# Minibinder mutations against a Nostoc histidine kinase

The target is a histidine kinase from Nostoc.

Target sequence: MTSDIKPIFAILTDEGSAIDWNRLLTEILNAFDCSTGSIHTLDQDSQLLHLKAYQGIPELLLPKMTLIPIGKGMAGVAAERKRPVQICNLQTDESGVARPSAKETKVEGSIAVPLMLNGRLHGILGIAKPVPYEFTPQEEETLIEIGEAISWKIVS

Starting binder sequence: ETAEEKREKLVEKLFKAFEKDGKVDAETAKEILEVASIFIDDEDLKKFVKKNASKDDDSLNLDEFKELFRKYEENGNPGLFYFFVKFYFGN

Backbone model:
Amino acid sequence: MTSDIKPIFAILTDEGSAIDWNRLLTEILNAFDCSTGSIHTLDQDSQLLHLKAYQGIPELLLPKMTLIPIGKGMAGVAAERKRPVQICNLQTDESGVARPSAKETKVEGSIAVPLMLNGRLHGILGIAKPVPYEFTPQEEETLIEIGEAISWKIVS
Amino acid sequence: ETAEEKREKLVEKLFKAFEKDGKVDAETAKEILEVASIFIDDEDLKKFVKKNASKDDDSLNLDEFKELFRKYEENGNPGLFYFFVKFYFGN
Repeated sequence: MTSDIKPIFAILTDEGSAIDWNRLLTEILNAFDCSTGSIHTLDQDSQLLHLKAYQGIPELLLPKMTLIPIGKGMAGVAAERKRPVQICNLQTDESGVARPSAKETKVEGSIAVPLMLNGRLHGILGIAKPVPYEFTPQEEETLIEIGEAISWKIVS
Repeated sequence: ETAEEKREKLVEKLFKAFEKDGKVDAETAKEILEVASIFIDDEDLKKFVKKNASKDDDSLNLDEFKELFRKYEENGNPGLFYFFVKFYFGN
């Protein structure tokens, strides 16, 4: 169940302040009941995604994800496609109903959401749960709207 | 492909990202396993490395590291390897 998103937009509509990227990510994670996430912004000249905030990511991995090329990993694929991409780690039976595999240990649900404004990519938001989960169309739409607000703040 | 085979491929990918000359030292092995929230007591890790390392260099090759993973994987959440590798690394 999605919590209140007002704190997210309070950060993004504060015209007098630069983005506090870590606080923004924390509020997004809280609103979607996620434990893990990252925000990357696109450097328009290099076309690389630069890490701006992270939470719940082991430090061993940071050197490998500080700069992400478009198309690399599910985060880079979402940036390339300019559409959300999910990794839900669920098995879908023949009826199309997703459920956890009986023989697998804990799996995680995650979504990569491109930060889009006026057809242009400005970054990528990744969030994940420590449990199997498929983000709903409504949750995707809310995350897309958050991404638009972030992109607006980046360019303004 | 079985769940076990999938997990072992992810373990191998992480090992290869951090190995030096085909081996990881005990500290690196511990850090890789902690990506999946697999925590091993320092004394147990020292015992494993002394018993299983093919040389007296306190390092593990890939096969020895996989054995360490198999022994302790139930302590954590190996699904976290899947998330981090797929989400950020791609291969």

All structures and binding effects here are model predictions, and experiments might show otherwise.

1. F84L+Y88M changes two aromatics in binder helix 5. F84 touches target T36, I57, P58 and L61, while Y88 hydrogen-bonds to target S38 and contacts I57, M65 and I68. The pair is predicted to make binding far weaker than in the starting design, which remains the template (the best design so far). L84 keeps only target P58 and L61, and M88 meets L61 and M65 without the hydrogen bond. The replacements probably fill the site less completely.

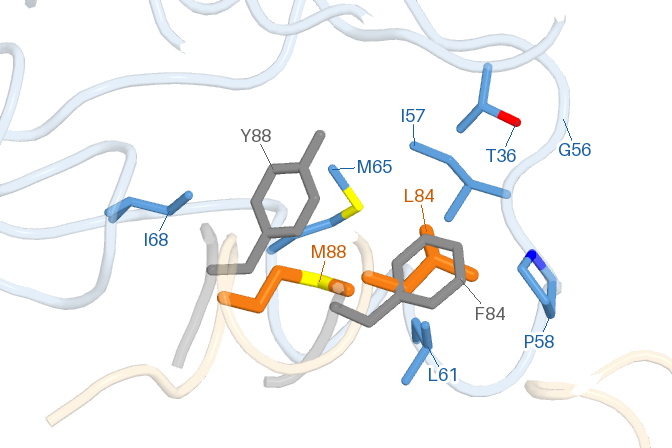
F84L+Y88M near target T36, I57, P58, L61 and M65, with old side chains gray, new ones orange and target residues blue. Each close-up shows one of several predicted models, with close polar atoms joined by dashes; a bond that most other predictions lack is treated as absent in the text.

2. R7L replaces a helix 1 arginine that has no consistent contact with the target. With it in place, the modelled binder engages the target better than the template does, and R7L is carried forward. L7 makes no lasting contact either, so the contacts do not explain the gain.

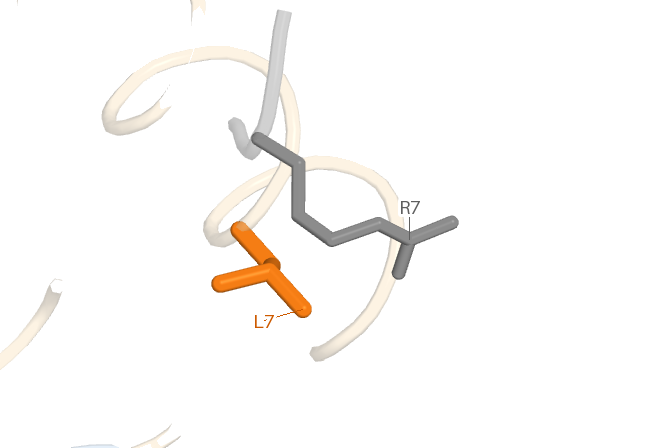
R7L, with no target residue near enough to draw.

3. E34D+F84L alters E34 in helix 2, which grazes target P58, and F84, which lies against target T36, I57, P58 and L61. Carrying both, the binder is impaired in predicted binding, and the template stays. D34 still grazes P58, while L84 loses T36 and binder F87 loses target I111. The smaller side chain at 84 is a plausible cause, though it is not tested alone.

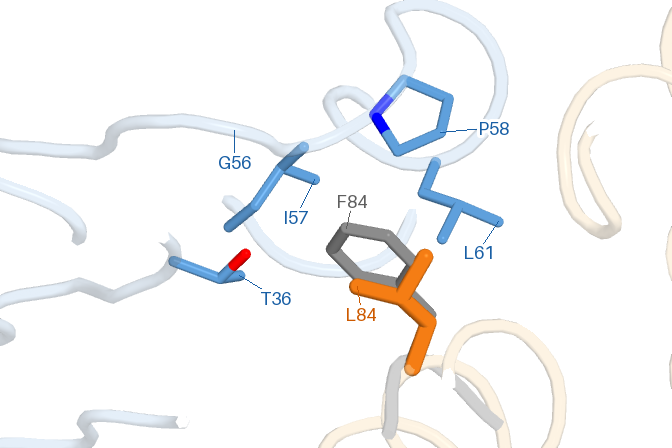
F84L beside target T36, I57, P58 and L61.

4. V35E changes a helix 2 valine resting on target P58 and L61. As long as it is included, the binder is expected to underperform the template by a wide margin, and it is dropped. The binder can no longer be placed reliably on the target, probably because burying a carboxylate against this nonpolar patch is costly.

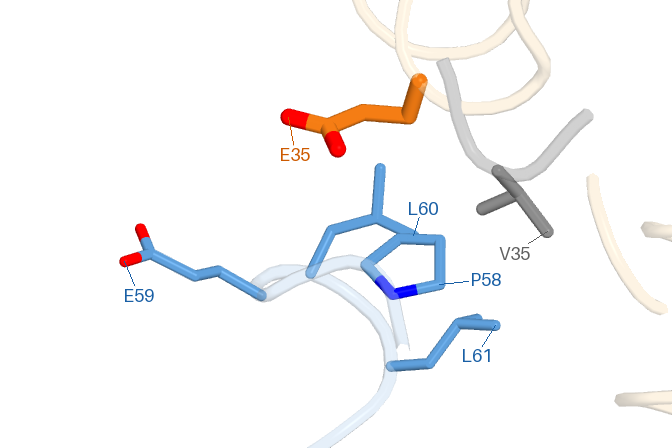
V35E beside target P58, E59, L60 and L61.

5. L10S+L80R replaces leucines in helices 1 and 5, neither in regular contact with the target in the template. The pair is predicted to make the binder more potent, and both enter the template. S10 stays off the interface, while R80 forms a salt bridge with target E108 and a hydrogen bond to the target G56 backbone. These bonds may help, but the effects of the two mutations are not separated.

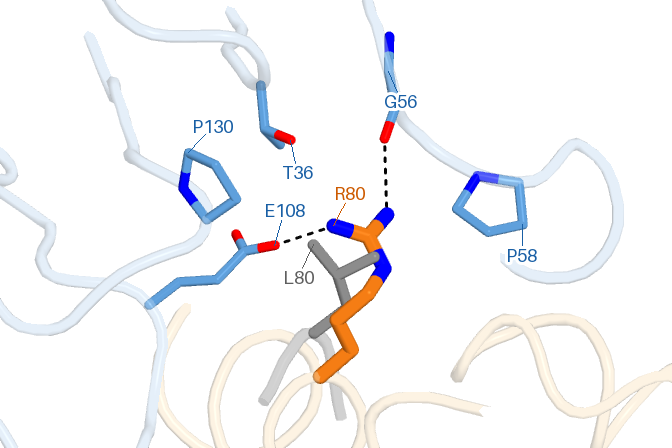
L80R beside target G56, P58 and E108.

6. A17M+E31L changes A17 in helix 1, whose backbone hydrogen-bonds to target K64, and E31 in helix 2, which touches target L60. With both in place, computed engagement is better than the template's, and both are kept. M17 retains the bond and also lies against K64, L31 stays on L60, and binder F89 gains target L61 and M65. Better nonpolar packing from either mutation could account for the gain.

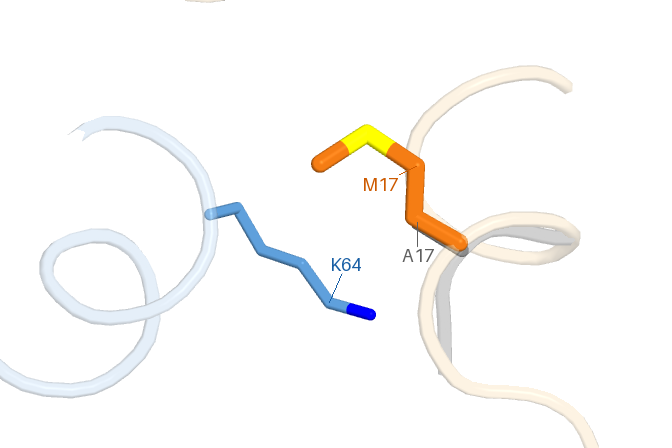
A17M beside target K64.

7. P78Y+F87V falls in helix 5. P78 touches target K103, while F87 contacts target M74, A75, S110, I111, A112 and G126. Carrying the pair, the binder is predicted to bind less well than the template, which stands. Y78 loses K103. V87 preserves the backbone hydrogen bonds to M74 and A75 but packs against M74 alone, suggesting that valine leaves the ring's pocket underfilled. Losing the proline may also matter.

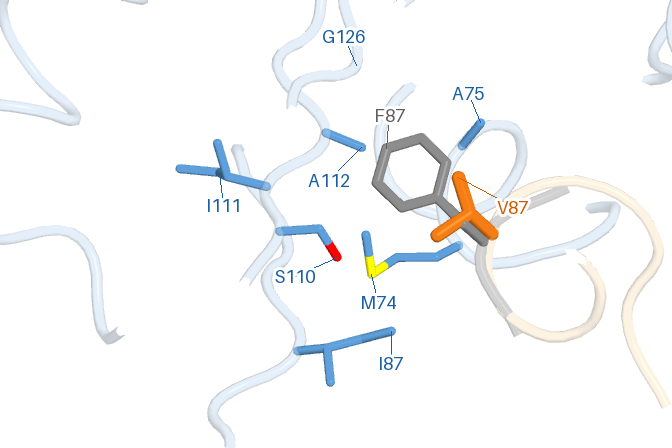
F87V among target M74, A75, S110, I111, A112 and G126.

8. E8D+R80L changes E8 in helix 1, which has no regular target partner, and R80, which bonds to target G56 and E108. With both included, the binder is expected to track the template closely, and neither is kept. D8 forms a salt bridge with target R99, while L80 simply touches E108. Either the new bridge offsets the lost bonds, or those bonds contribute little.

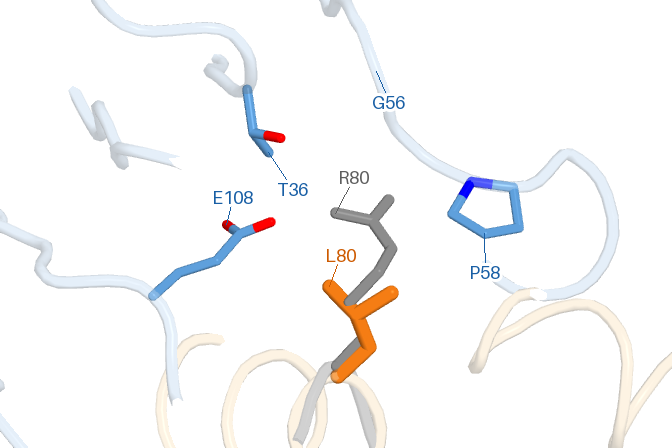
R80L beside target T36, G56, P58 and E108.

9. F84Y+Y88L changes F84, which lies on target I57, P58 and L61, and Y88, which contacts target S38, I57, M65 and I68. The pair renders the modelled binder far less potent than the template and is discarded. Y84 keeps its neighbours and adds a hydrogen bond to the target G56 backbone, whereas L88 retains only M65. Losing the ring and hydroxyl of Y88 seems the likelier cause.

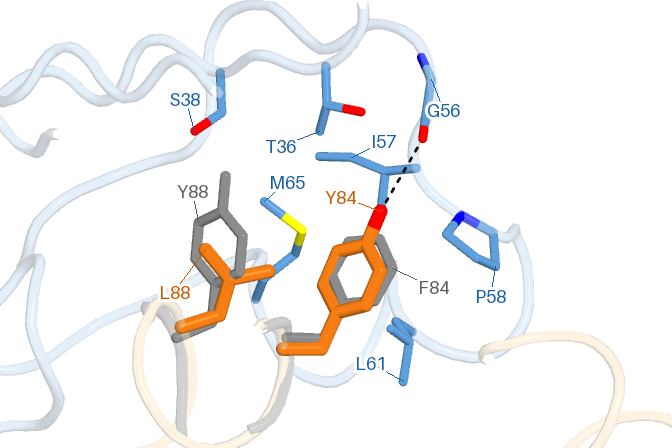
F84Y+Y88L near target S38, G56, I57, L61 and M65.

10. L14I swaps a helix 1 leucine that only brushes target L61. With it in place, the target is predicted to be engaged about as well as by the template, which is retained. I14 brushes L61 too, so this peripheral position seems to accept either shape.

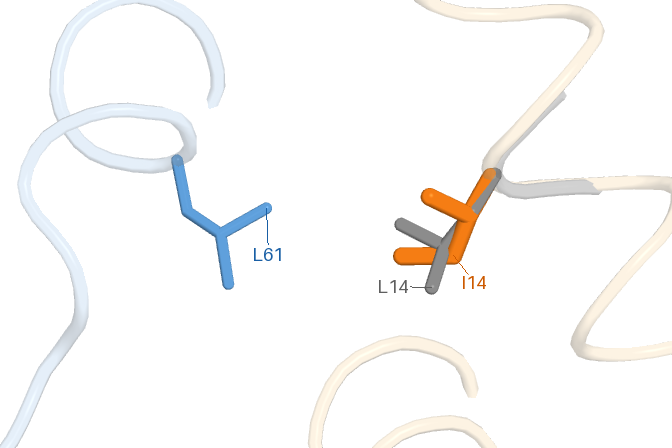
L14I beside target L61.

11. V35I+N52H changes V35, seated on target P58 and L61, and N52 in helix 3, which is off the interface. Carrying both, the binder is essentially unchanged in computed binding, so the template stays. I35 keeps both partners and H52 finds none. Position 35 appears to have room for a slightly larger nonpolar group.

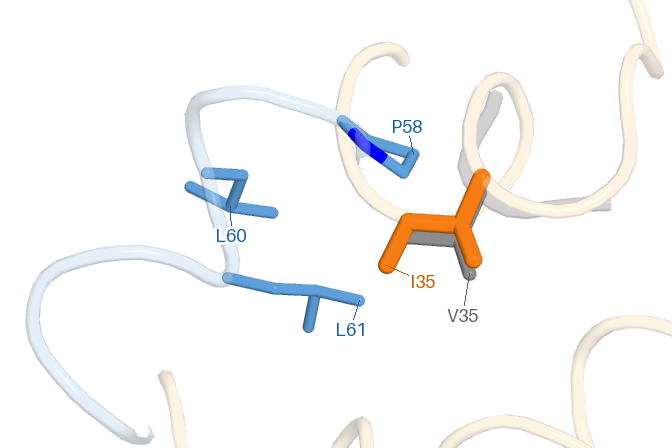
V35I beside target P58, L60 and L61.

12. R80F+F89Y replaces R80, bonded to target G56 and E108, and F89 in helix 5, which contacts target L61, K64 and M65. With these included, the binder is expected to underperform the template, and both are dropped. F80 trades its bonds for contact with target P58, which binder F84 loses along with I57. Y89 hydrogen-bonds to the K64 backbone and reaches target K72, but leaves L61 and M65. Either mutation could be disturbing the nonpolar packing.

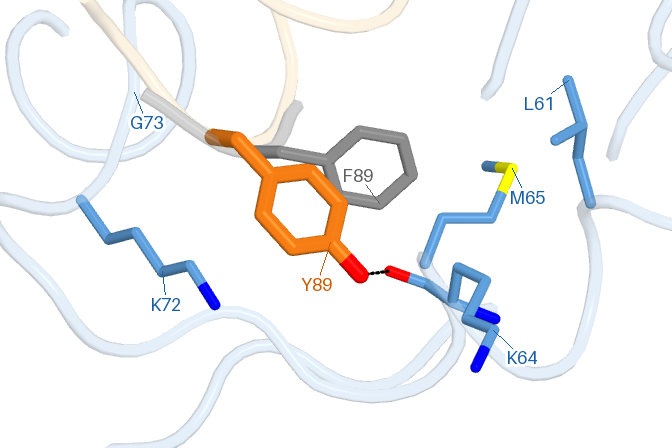
F89Y near target L61, K64, M65 and K72.

13. F18M+F89R changes F18 in helix 1, which covers target L60, L61 and K64, and F89, which covers L61, K64 and M65. The pair is predicted to make the binder much less potent than the template and is not kept. Both positions lose L61. R89 hydrogen-bonds to the K64 backbone, but gives up M65 and sits near the positive charge of target K72. Lost packing and repulsion probably combine.

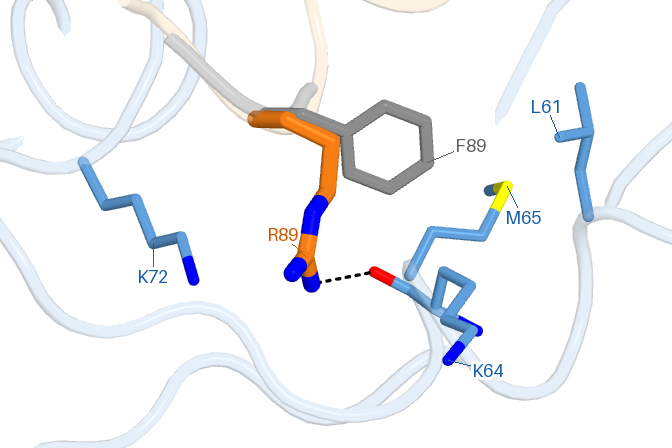
F89R near target L61, K64, M65 and K72.

14. L7I+R80M changes L7, now in faint contact with target T105, and R80, the partner of target G56 and E108. With both in place, modelled engagement roughly matches the template's, and neither is adopted. I7 skims target K106, and M80 touches E108 without polar bonds, which suggests that the salt bridge is dispensable.

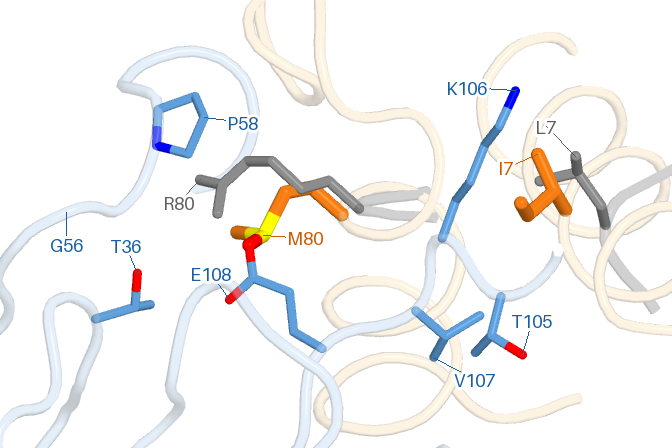
L7I+R80M near target G56, T105, K106 and E108.

15. E74G+R80Q alters E74 in helix 4, which grazes target K103, and R80, bonded to target G56 and E108. Carrying these, the binder shows about the same predicted binding as the template, which stays. G74 has no lasting contact, and Q80 hydrogen-bonds to E108, perhaps standing in for arginine.

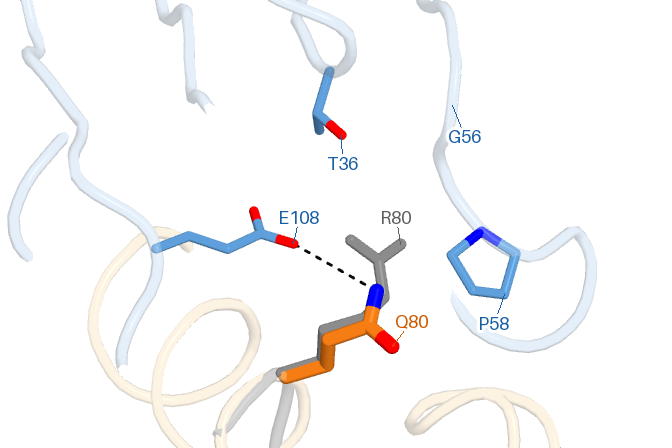
R80Q beside target T36, G56, P58 and E108.

16. E73Q+R80L changes E73, off the interface in helix 4, and again R80, with its bonds to target G56 and E108. With both included, the binder is expected to keep level with the template, and neither is retained. Q73 has no partner, and L80 touches E108. No new bridge compensates here, so arginine alone may not explain the gain in design 5.

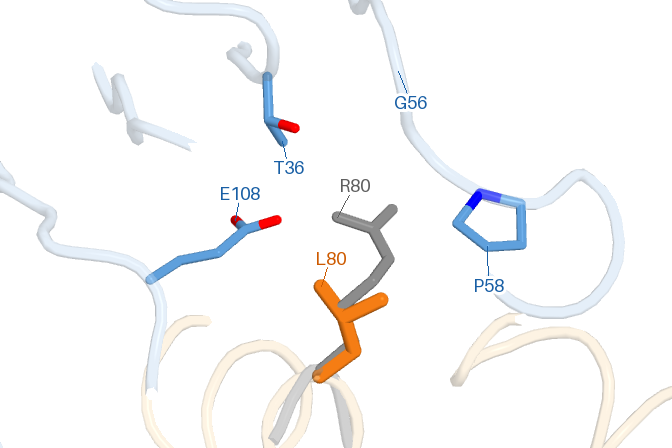
R80L near target T36, G56, P58 and E108.

17. A3W+Y88K changes A3 in helix 1, which touches target L90, and Y88, which hydrogen-bonds to target S38 amid I57, M65 and I68. The pair is predicted to leave the binder far less potent than the template and is discarded. No dependable bound arrangement emerges. A lysine charge in the largely nonpolar Y88 site is a likely cause, although the bulky tryptophan could contribute.

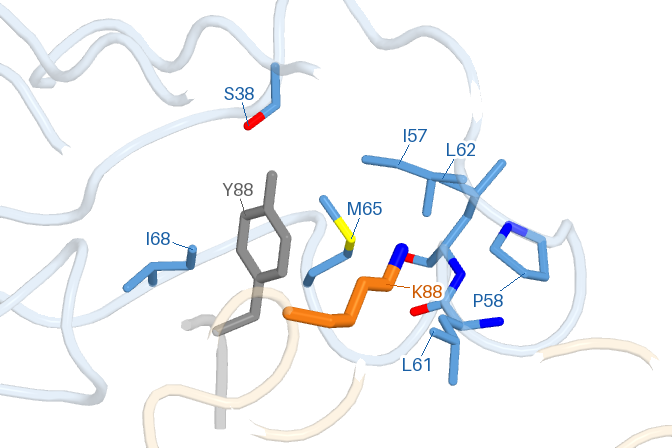
Y88K, laid onto the template's pose, near target S38, I57, L61, M65 and I68.

The best overall is design 6, which carries R7L+L10S+A17M+E31L+L80R. It is predicted to bind far better than the starting design, and its interface is modelled with confidence.

Final binder sequence: ETAEEKLEKSVEKLFKMFEKDGKVDAETAKLILEVASIFIDDEDLKKFVKKNASKDDDSLNLDEFKELFRKYEENGNPGRFYFFVKFYFGN

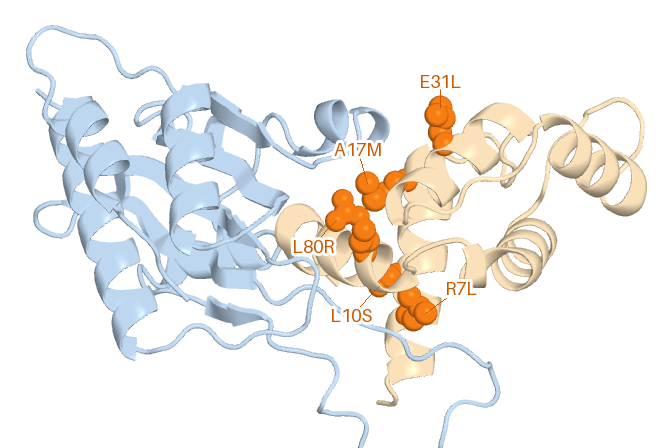
The final complex, with the target pale blue, the binder pale orange and side chains that differ from the start as orange spheres.

The predictions favor an aromatic face on binder helix 5: F84 on target I57, P58 and L61; F87 in the pocket around target M74, A75 and A112; Y88 reaching target S38; and F89 on target L61, K64 and M65. Every design replacing one of these fares worse, though always with a second mutation present. Binder F83, against target T36, S110 and A128, and the backbone hydrogen bond from binder K86 to target M74 also belong to this face, but neither position is varied.

Alongside it, the models favor nonpolar binder residues over target P58, L60, L61 and K64: F18, valine or isoleucine at 35, and M17 with L31. R7L and the pair L10S+L80R also help, for less clear reasons. Binder position 80 appears tolerant, with arginine, leucine, methionine and glutamine all found in comparably ranked designs. The predictions argue against charges at binder positions 35, 88 and 89, against shrinking the aromatics, and against trading nonpolar packing for an extra hydrogen bond.